The target was UPF0250 protein ENI98_02505 from a Gammaproteobacteria bacterium.

Target sequence: MSTENTLFEFPCEFPLKVMGRHAGEFENHVRQIVARHVDEAEILESKSRPSNNGNFLSVTVIIQAQSKQQLDRIYLDLNASNAVLMTL

Starting nanobody, numbered sequentially along the chain: QVQLQESGGGLVQAGGSLRLSCAASGRTSSDFAMGWFRQAPGKEREFVTAILSDDDPLNYADSVKGRFTISRDNAKNTAYLQMNSLKPEDTAVYYCAGKDLSSSNNPGGFDYWGQGTQVTVSS

Modelled complex:
């Protein structure tokens, strides 16, 4: 969890890193969660990388974060998803 | 229940190397992620790195990229942190952490923690 109360000046570029099992829908699932809280123009980059043996998928969505509250809401929705195994 | 035991900490001069070990006992799950956090005096605990059961490092904190390498030996249920080119700002208590990905509902947190091992880097 990286929504610490002392470290960021907003707006800033923030990498949301999320891991789940490697399934074709996982990257889209993560992007849909992020899009609930971030305007499309402020989703700067989205990419994924499978683990060495292919069992897991790491998704990185870089956003222009506007506030700690926005980040907190994103992490709450990610934490509520059964498809998300870990956030970084 | 899983227990984590760190070892390998100590005093080292800047530019030196240390290798930390974290042995997991009681774990039987093939989906057990292991990681390292550190806490310097007066600072909040920070994530350093983690590794999946298929030997894939998840992420490294920007402050350690290129200098620290995580690995694991699944036969020994042990994770390792190789720390090279150590700097005084790496001085901290290093905590091993573990997460059973098959049973945890807390994607933002690790479920198991070691006692910590002190790393002190002198200038």
């Amino acid at each position: 969890m990286s929504t610490e109360n002392t470290l960021f000046e907003f707006p800033c570029e923030f990498p949301l890193k999320v891991m789940g099992r490697h399934a074709g829908e996982f990257e889209n699932h993560v992007r849909q969660i992020v899009a609930r809280h971030v305007d499309e123009a402020e989703i700067l980059e989205s990419k994924s990388r499978p683990s060495n043996n292919g069992n897991f998928l790491s998704v990185t969505v870089i956003i222009q974060a506007q506030s700690k509250q926005q980040l907190d809401r994103i992490y709450l929705d990610l934490n509520a998803s059964n498809a998300v195994l870990m956030t970084l | 229940q899983v227990q984590l035991q760190e070892s390998g900490g100590g005093l080292v001069q800047a530019g030196g190397s240390l290798r930390l070990s974290c042995a997991a006992s009681g774990r039987t799950s093939s989906d057990f992620a292991m990681g390292w956090f550190r806490q310097a005096p007066g600072k909040e605990r920070e994530f350093v790195t983690a590794i999946l059961s298929d030997d894939d490092p998840l992420n490294y904190a920007d402050s350690v990229k290129g200098r620290f390498t995580i690995s694991r030996d699944n036969a020994k249920n042990t994770a390792y942190l190789q720390m090279n080119s150590l700097k005084p700002e790496d001085t901290a208590v290093y905590y091993c952490a573990g997460k059973d990905l098959s049973s945890s509902n807390n994607p933002g947190g690790f479920d198991y923690w070691g006692q910590g091992t002190q790393v002190t880097v002198s200038s």

All structures and binding outcomes described here were computed rather than measured.

## Round 1: Asn59→Trp

The replacement Asn59→Trp, in the binder's CDR2, raised predicted affinity greatly. The starting nanobody could not be placed on the target with confidence. In the new model, Trp59 lay against the target's Lys17, Val18, Met19, Met86, Thr87 and Leu88 and hydrogen-bonded to its Ser58. The broad indole ring probably supplied an anchor, covering nonpolar surface across the strands while offering a polar NH. This design became the template, the best so far and the basis for further replacements.

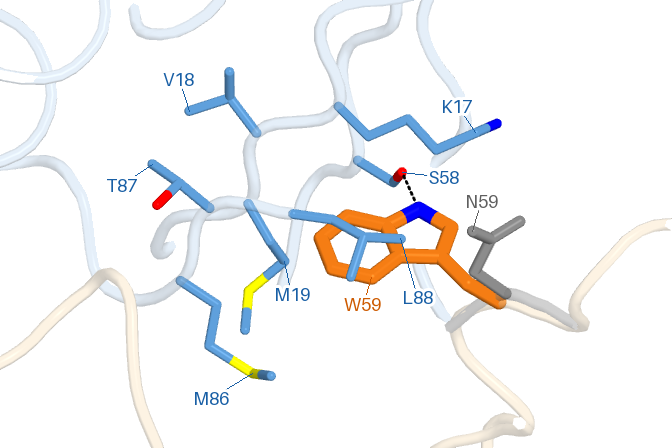
Asn59→Trp, with the old side chain in gray, the new one in orange and target residues, including Lys17, Met19, Ser58 and Met86, in blue. Dashes in these pictures mark polar contacts in a single prediction; a bond that most other predictions lack is treated as absent in the text.

## Round 2: Pro57→Val

Pro57→Val, also in CDR2, was computed to be unfavorable. Proline had only grazed the target's Arg49 and Asn52, and valine grazed Arg49 alone. The larger losses were nearby: the binder's Asp54 and Asp55 gave up hydrogen bonds to target Asn53 and Asn52, respectively, and Trp59 left target Met86. Proline restricts the backbone and may have helped shape this version of the loop. It was retained.

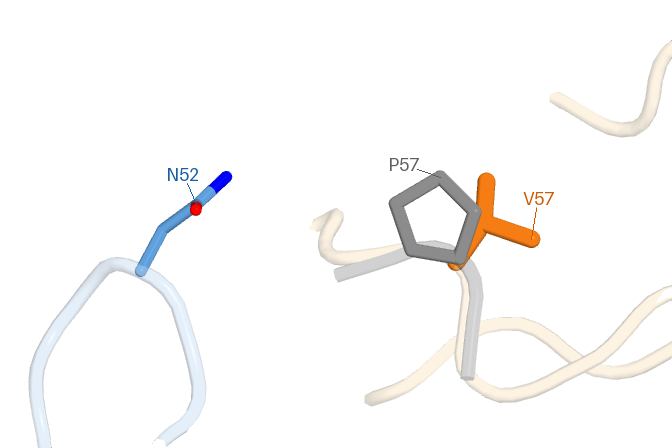
Pro57→Val beside the target's Asn52.

## Round 3: Trp59→Val

Predicted affinity fell sharply with Trp59→Val. In place of tryptophan's broad packing and hydrogen bond, valine made only glancing contact with the target's Lys17, Met19, Arg49 and Leu88. The nanobody shifted, bringing its Glu44 against target Leu7 while its Asp54 lost hold of target Ser51 and Asn53. A small hydrophobic side chain was apparently not enough, and Trp59 stayed.

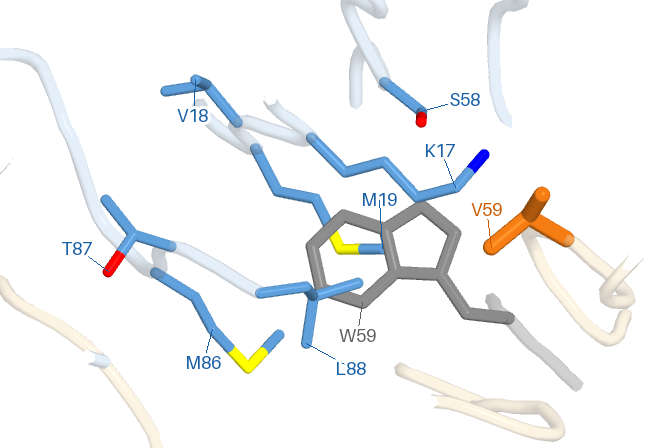
Trp59→Val with target residues including Lys17, Met19, Met86 and Leu88.

## Round 4: Leu58→Phe

Leu58→Phe in CDR2 was predicted to be very harmful. Leucine had packed against the target's Met19 and Met86. Phenylalanine kept Met19 but exchanged Met86 for the polar target residues Ser51 and Ser58. The binder's Leu101 also lost Met86, and its Asp54 and Asp55 lost hydrogen bonds to the target loop at Asn52 and Asn53. The rigid ring probably fitted the methionines less well than leucine, which remained in the template.

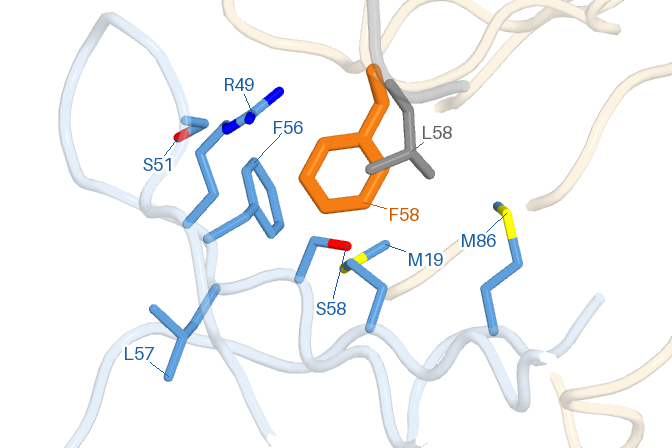
Leu58→Phe with target residues including Met19, Ser51, Ser58 and Met86.

## Round 5: Leu52→Phe

A large drop in predicted affinity followed Leu52→Phe in CDR2. Leucine had rested on the target's Phe56, and the new ring reached Met19 and Met86 as well. However, the binder's Leu58 lost Met86, and hydrogen bonds from its Asp54 and Asp55 to the target loop disappeared. This ring may have gained its contacts at its neighbors' expense. The replacement was discarded.

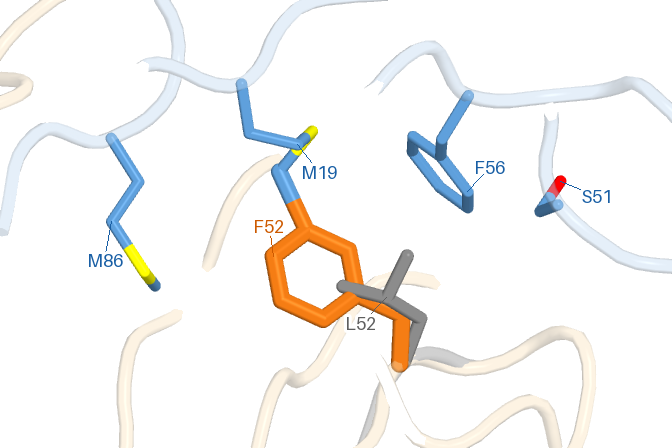
Leu52→Phe with the target's Met19, Ser51, Phe56 and Met86.

## Round 6: Ser102→Asn

In CDR3, Ser102→Asn was computed to be favorable. Serine had scarcely reached the target's Arg21, whereas asparagine formed a hydrogen bond with it. The amide extends farther than serine's hydroxyl, and its oxygen is a good acceptor for arginine, which plausibly explained the gain. The binder's Asp31 also came to rest on target Phe56. The design carrying Trp59 and Asn102 became the template.

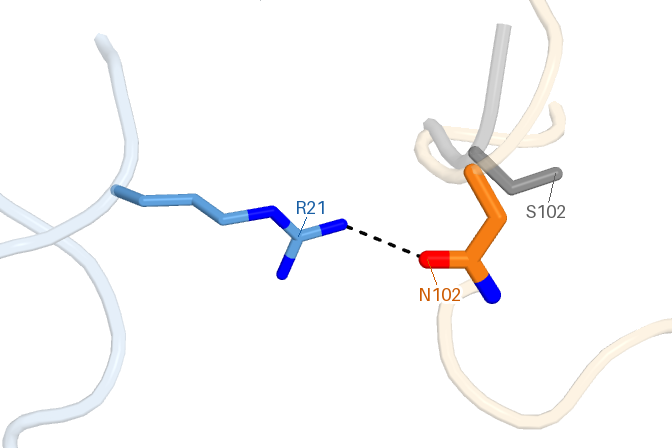
Ser102→Asn beside the target's Arg21.

## Round 7: Pro107→Tyr

Pro107→Tyr, farther along CDR3, lowered predicted affinity. Proline had nestled against the target's Asn79, Val84 and Met86, with a main-chain hydrogen bond to the backbone of target Thr87. Tyrosine made no lasting contact with the target. The compact proline ring probably both fitted this site and held the backbone in position for that bond, so the template kept it.

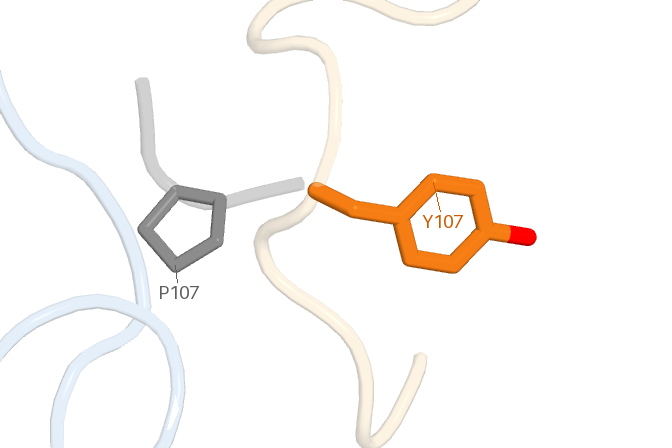
Pro107→Tyr, with the old binder overlaid on the new pose and no target residue near enough to be drawn.

## Round 8: Asp54→Asn

Asp54→Asn in CDR2 was predicted to be harmless, though it brought no gain. Aspartate had hydrogen-bonded to the target's Ser51, Asn52 and Asn53 and packed against both asparagines. The replacement only brushed these residues, and the binder's Asp55 lost its backbone bond to Asn52. The contacts did not explain why so much could be lost at no evident cost, although exposed hydrogen bonds often contribute little because water can replace them. Asp54 was kept.

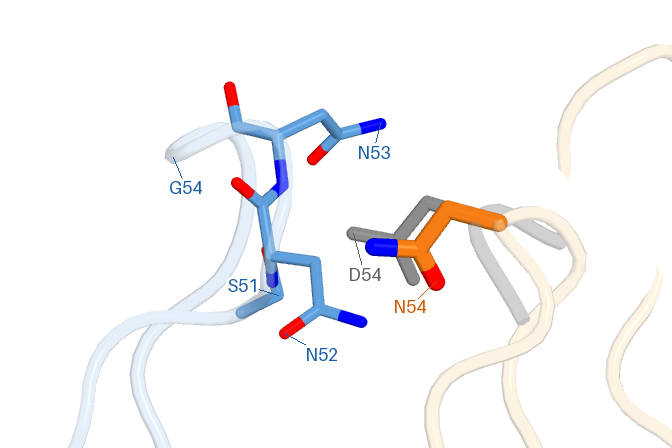
Asp54→Asn beside the target's Ser51, Asn52, Asn53 and Gly54.

## Round 9: Ala33→Phe

With Ala33→Phe in CDR1, predicted affinity fell. Alanine had been just within reach of the target's Met86, while phenylalanine packed on Met19, Phe56 and Met86. Meanwhile the binder's Asp31 lost target Phe56, and its Asp54 lost hydrogen bonds to target Asn52. The ring may have crowded a patch that other binder residues already covered. The template was unchanged.

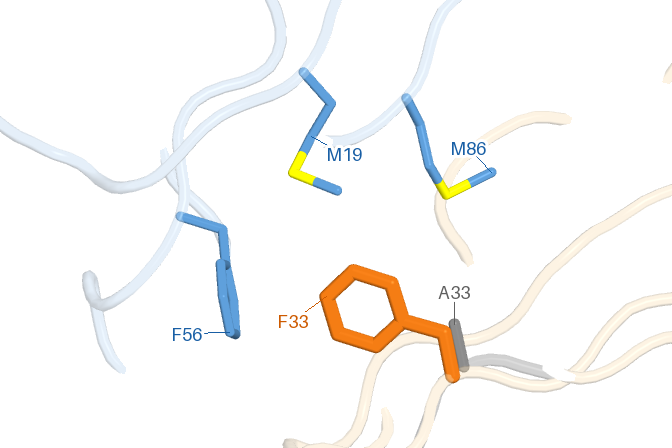
Ala33→Phe with the target's Met19, Phe56 and Met86.

## Round 10: Pro107→Trp

Pro107→Trp was computed to be unfavorable. Tryptophan packed against the target's Asn79 and Ala80, but did not reproduce proline's contacts with Val84 and Met86 or its backbone bond to Thr87. Both aromatic replacements at this position had thus given up that bond, suggesting that loop geometry mattered more than side-chain area. Proline again stayed.

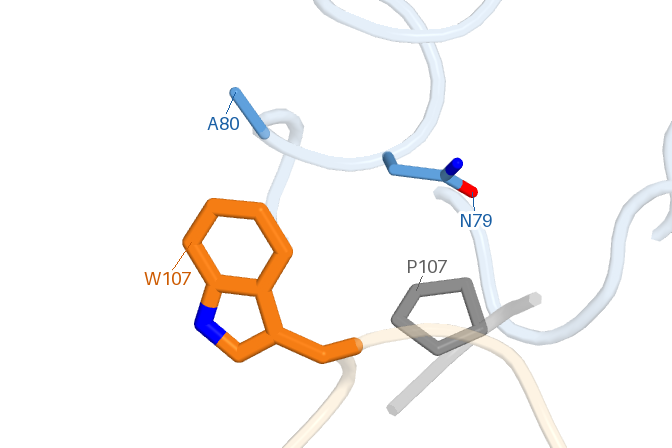
Pro107→Trp near the target's Asn79 and Ala80, with the old binder overlaid on the new pose.

## Round 11: Trp59→Asn

Trp59→Asn, which restored the starting residue in a template that now held Asn102, was predicted to be strongly harmful. Asparagine touched and hydrogen-bonded to the target's Lys17 but left the rest of tryptophan's footprint. The binder's Leu58 lost target Met19 and picked up Leu88, and its Asp54 lost a backbone bond to target Asn52. Neither a small polar residue nor the earlier valine could substitute, which pointed to the indole's size and shape. Trp59 was retained.

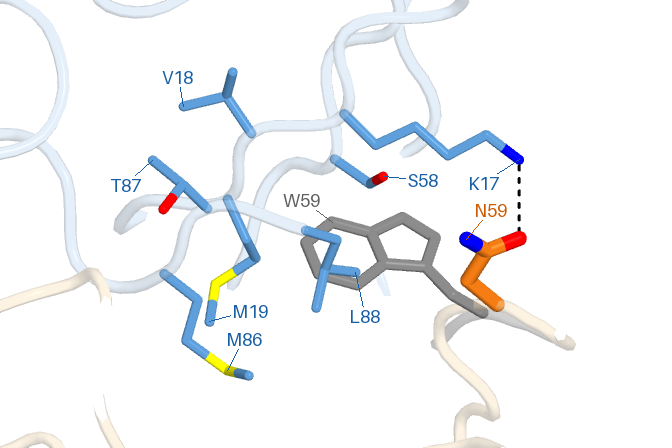
Trp59→Asn with target residues including Lys17, Met19, Ser58 and Leu88.

## Round 12: Leu52→Tyr

Predicted affinity was essentially unchanged by Leu52→Tyr. Tyrosine kept leucine's contact with the target's Phe56 and added Met19 and Ser51. The binder's Asp54 traded hydrogen bonds to target Ser51 and Asn52 for a new one to Asn53. Unlike phenylalanine in round 5, tyrosine did not take Met86 from the binder's Leu58, perhaps because its hydroxyl favored a more polar direction, although the templates also differed. Ring size alone therefore did not explain the earlier loss. Leu52 remained.

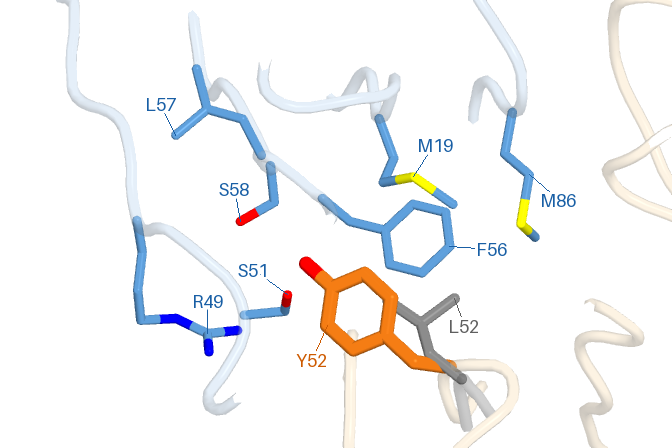
Leu52→Tyr with target residues including Met19, Ser51 and Phe56.

## Round 13: Asp56→Thr + Pro57→Val

Together, the CDR2 replacements Asp56→Thr + Pro57→Val were computed to be neutral. The binder's Thr56 lacked aspartate's salt bridge to target Arg49, but kept the packing on Ser51 and the bond to the Asn52 backbone, and added a bond to the Asn52 side chain. Val57 hydrogen-bonded through its backbone to Arg49, which proline had only skimmed.

Elsewhere, the binder lost the Asp31 salt bridge to target Arg21, the Asp55 bond to target Asn52 and the Trp59 contact with target Thr87. Gains and losses may have cancelled, but their shares could not be separated. Neither replacement was adopted in this round.

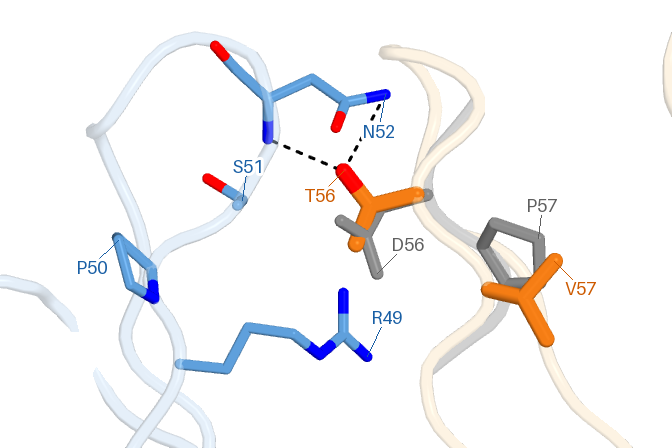
Asp56→Thr + Pro57→Val beside the target's Arg49, Pro50, Ser51 and Asn52.

## Round 14: Ser53→Val

Ser53→Val in CDR2 left predicted affinity about where it was. Both side chains made only marginal contact with the target's Phe56, and no other contact changed. The position seemed too peripheral for added hydrophobicity to matter, and the template kept serine.

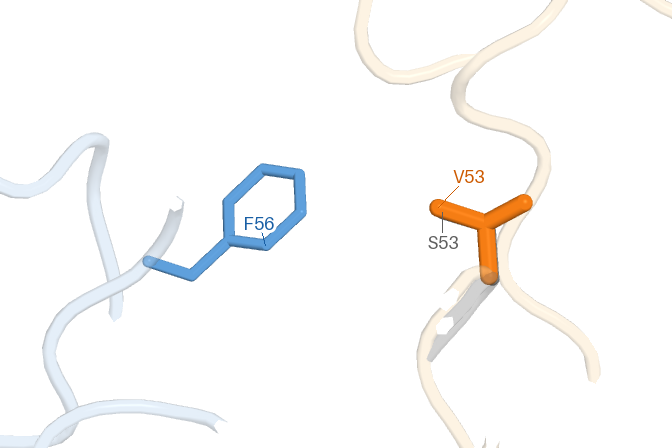
Ser53→Val near the target's Phe56.

## Round 15: Leu101→Trp

Leu101→Trp in CDR3 reduced predicted affinity steeply. Tryptophan packed on the same target residues as leucine: Met19, Phe56, Leu85 and Met86. The binder's Trp59, however, lost both methionines, and its Asp55 lost the bond to target Asn52. New contacts from binder Leu52 to target Met19 and from binder Pro57 to target Arg49 did not compensate. The extra bulk probably disturbed the seating of Trp59, and Leu101 was kept.

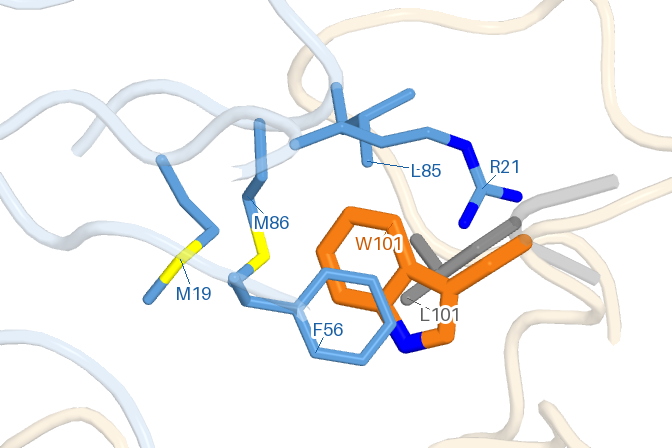
Leu101→Trp with the target's Met19, Arg21, Phe56, Leu85 and Met86.

## Round 16: Asp56→Thr + Gly109→Ser

Predicted affinity rose with Asp56→Thr + Gly109→Ser. The binder's Thr56 again gave up the salt bridge to target Arg49, packed on Ser51 and hydrogen-bonded to both the backbone and side chain of Asn52. Position 109, in CDR3, had no stable target contact as either glycine or serine. The binder's Pro57 gained a backbone bond to target Arg49 and its Pro107 gained target Leu85, while Asp55 lost its bond to Asn52.

Threonine may have suited the polar target loop, and serine may have steadied CDR3, but neither was tested alone, so the gain belonged to the pair. Both were carried forward.

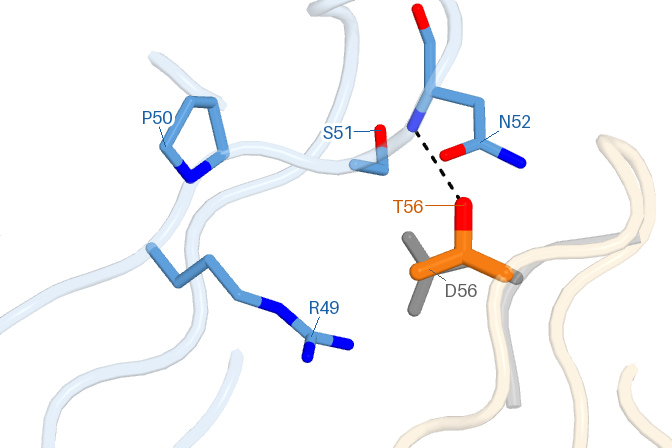
Asp56→Thr beside the target's Arg49, Pro50, Ser51 and Asn52.

## The resulting design

The best design overall came from round 16 and carried Asp56→Thr + Asn59→Trp + Ser102→Asn + Gly109→Ser. Its predicted affinity was far above that of the start, and its interface was modelled with confidence.

Final sequence: QVQLQESGGGLVQAGGSLRLSCAASGRTSSDFAMGWFRQAPGKEREFVTAILSDDTPLWYADSVKGRFTISRDNAKNTAYLQMNSLKPEDTAVYYCAGKDLNSSNNPGSFDYWGQGTQVTVSS

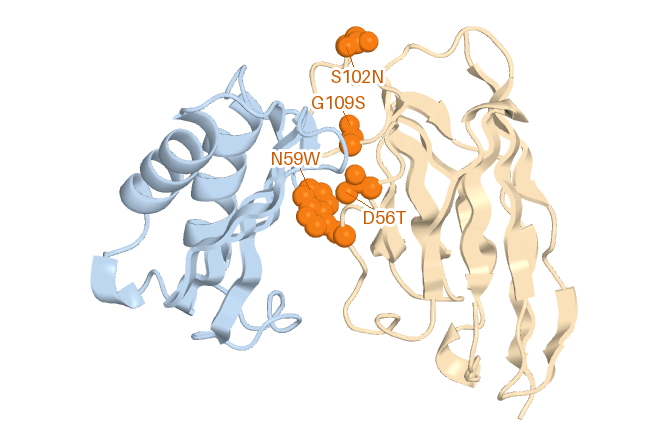
The final complex, with the target in pale blue, the binder in pale orange and the side chains that differ from the start as orange spheres.

The predictions favored close coverage of the target's hydrophobic patch around Met19, Phe56 and Met86. On the binder, this called for tryptophan at 59, leucines at 58 and 101, a small residue at 33, and proline at 107 with its backbone bond to target Thr87. Leucine sufficed at 52, where tyrosine was tolerated. The binder's Phe47 added packing on target Leu88, and its Lys99 and Phe110 on Met86, though these were never varied.

Around that patch, the predictions favored polar partners. Target Arg21 was met by the binder's Asn102 and Asp31, and the target loop from Ser51 to Asn53 by Asp54 and Thr56, the latter beneficial only in the design that also held Ser109. Binder positions 53 and 54 tolerated the changes tried, and the salt bridge to target Arg49 was dispensable.

The changes to avoid, by these predictions, were shrinking Trp59, replacing Pro57 with valine on its own, and introducing phenylalanine at 33, 52 or 58, tryptophan at 101, or a large aromatic residue at 107. Extra bulk near the target's methionines repeatedly came with lost contacts elsewhere, so the models favored side chains that fitted alongside their neighbors.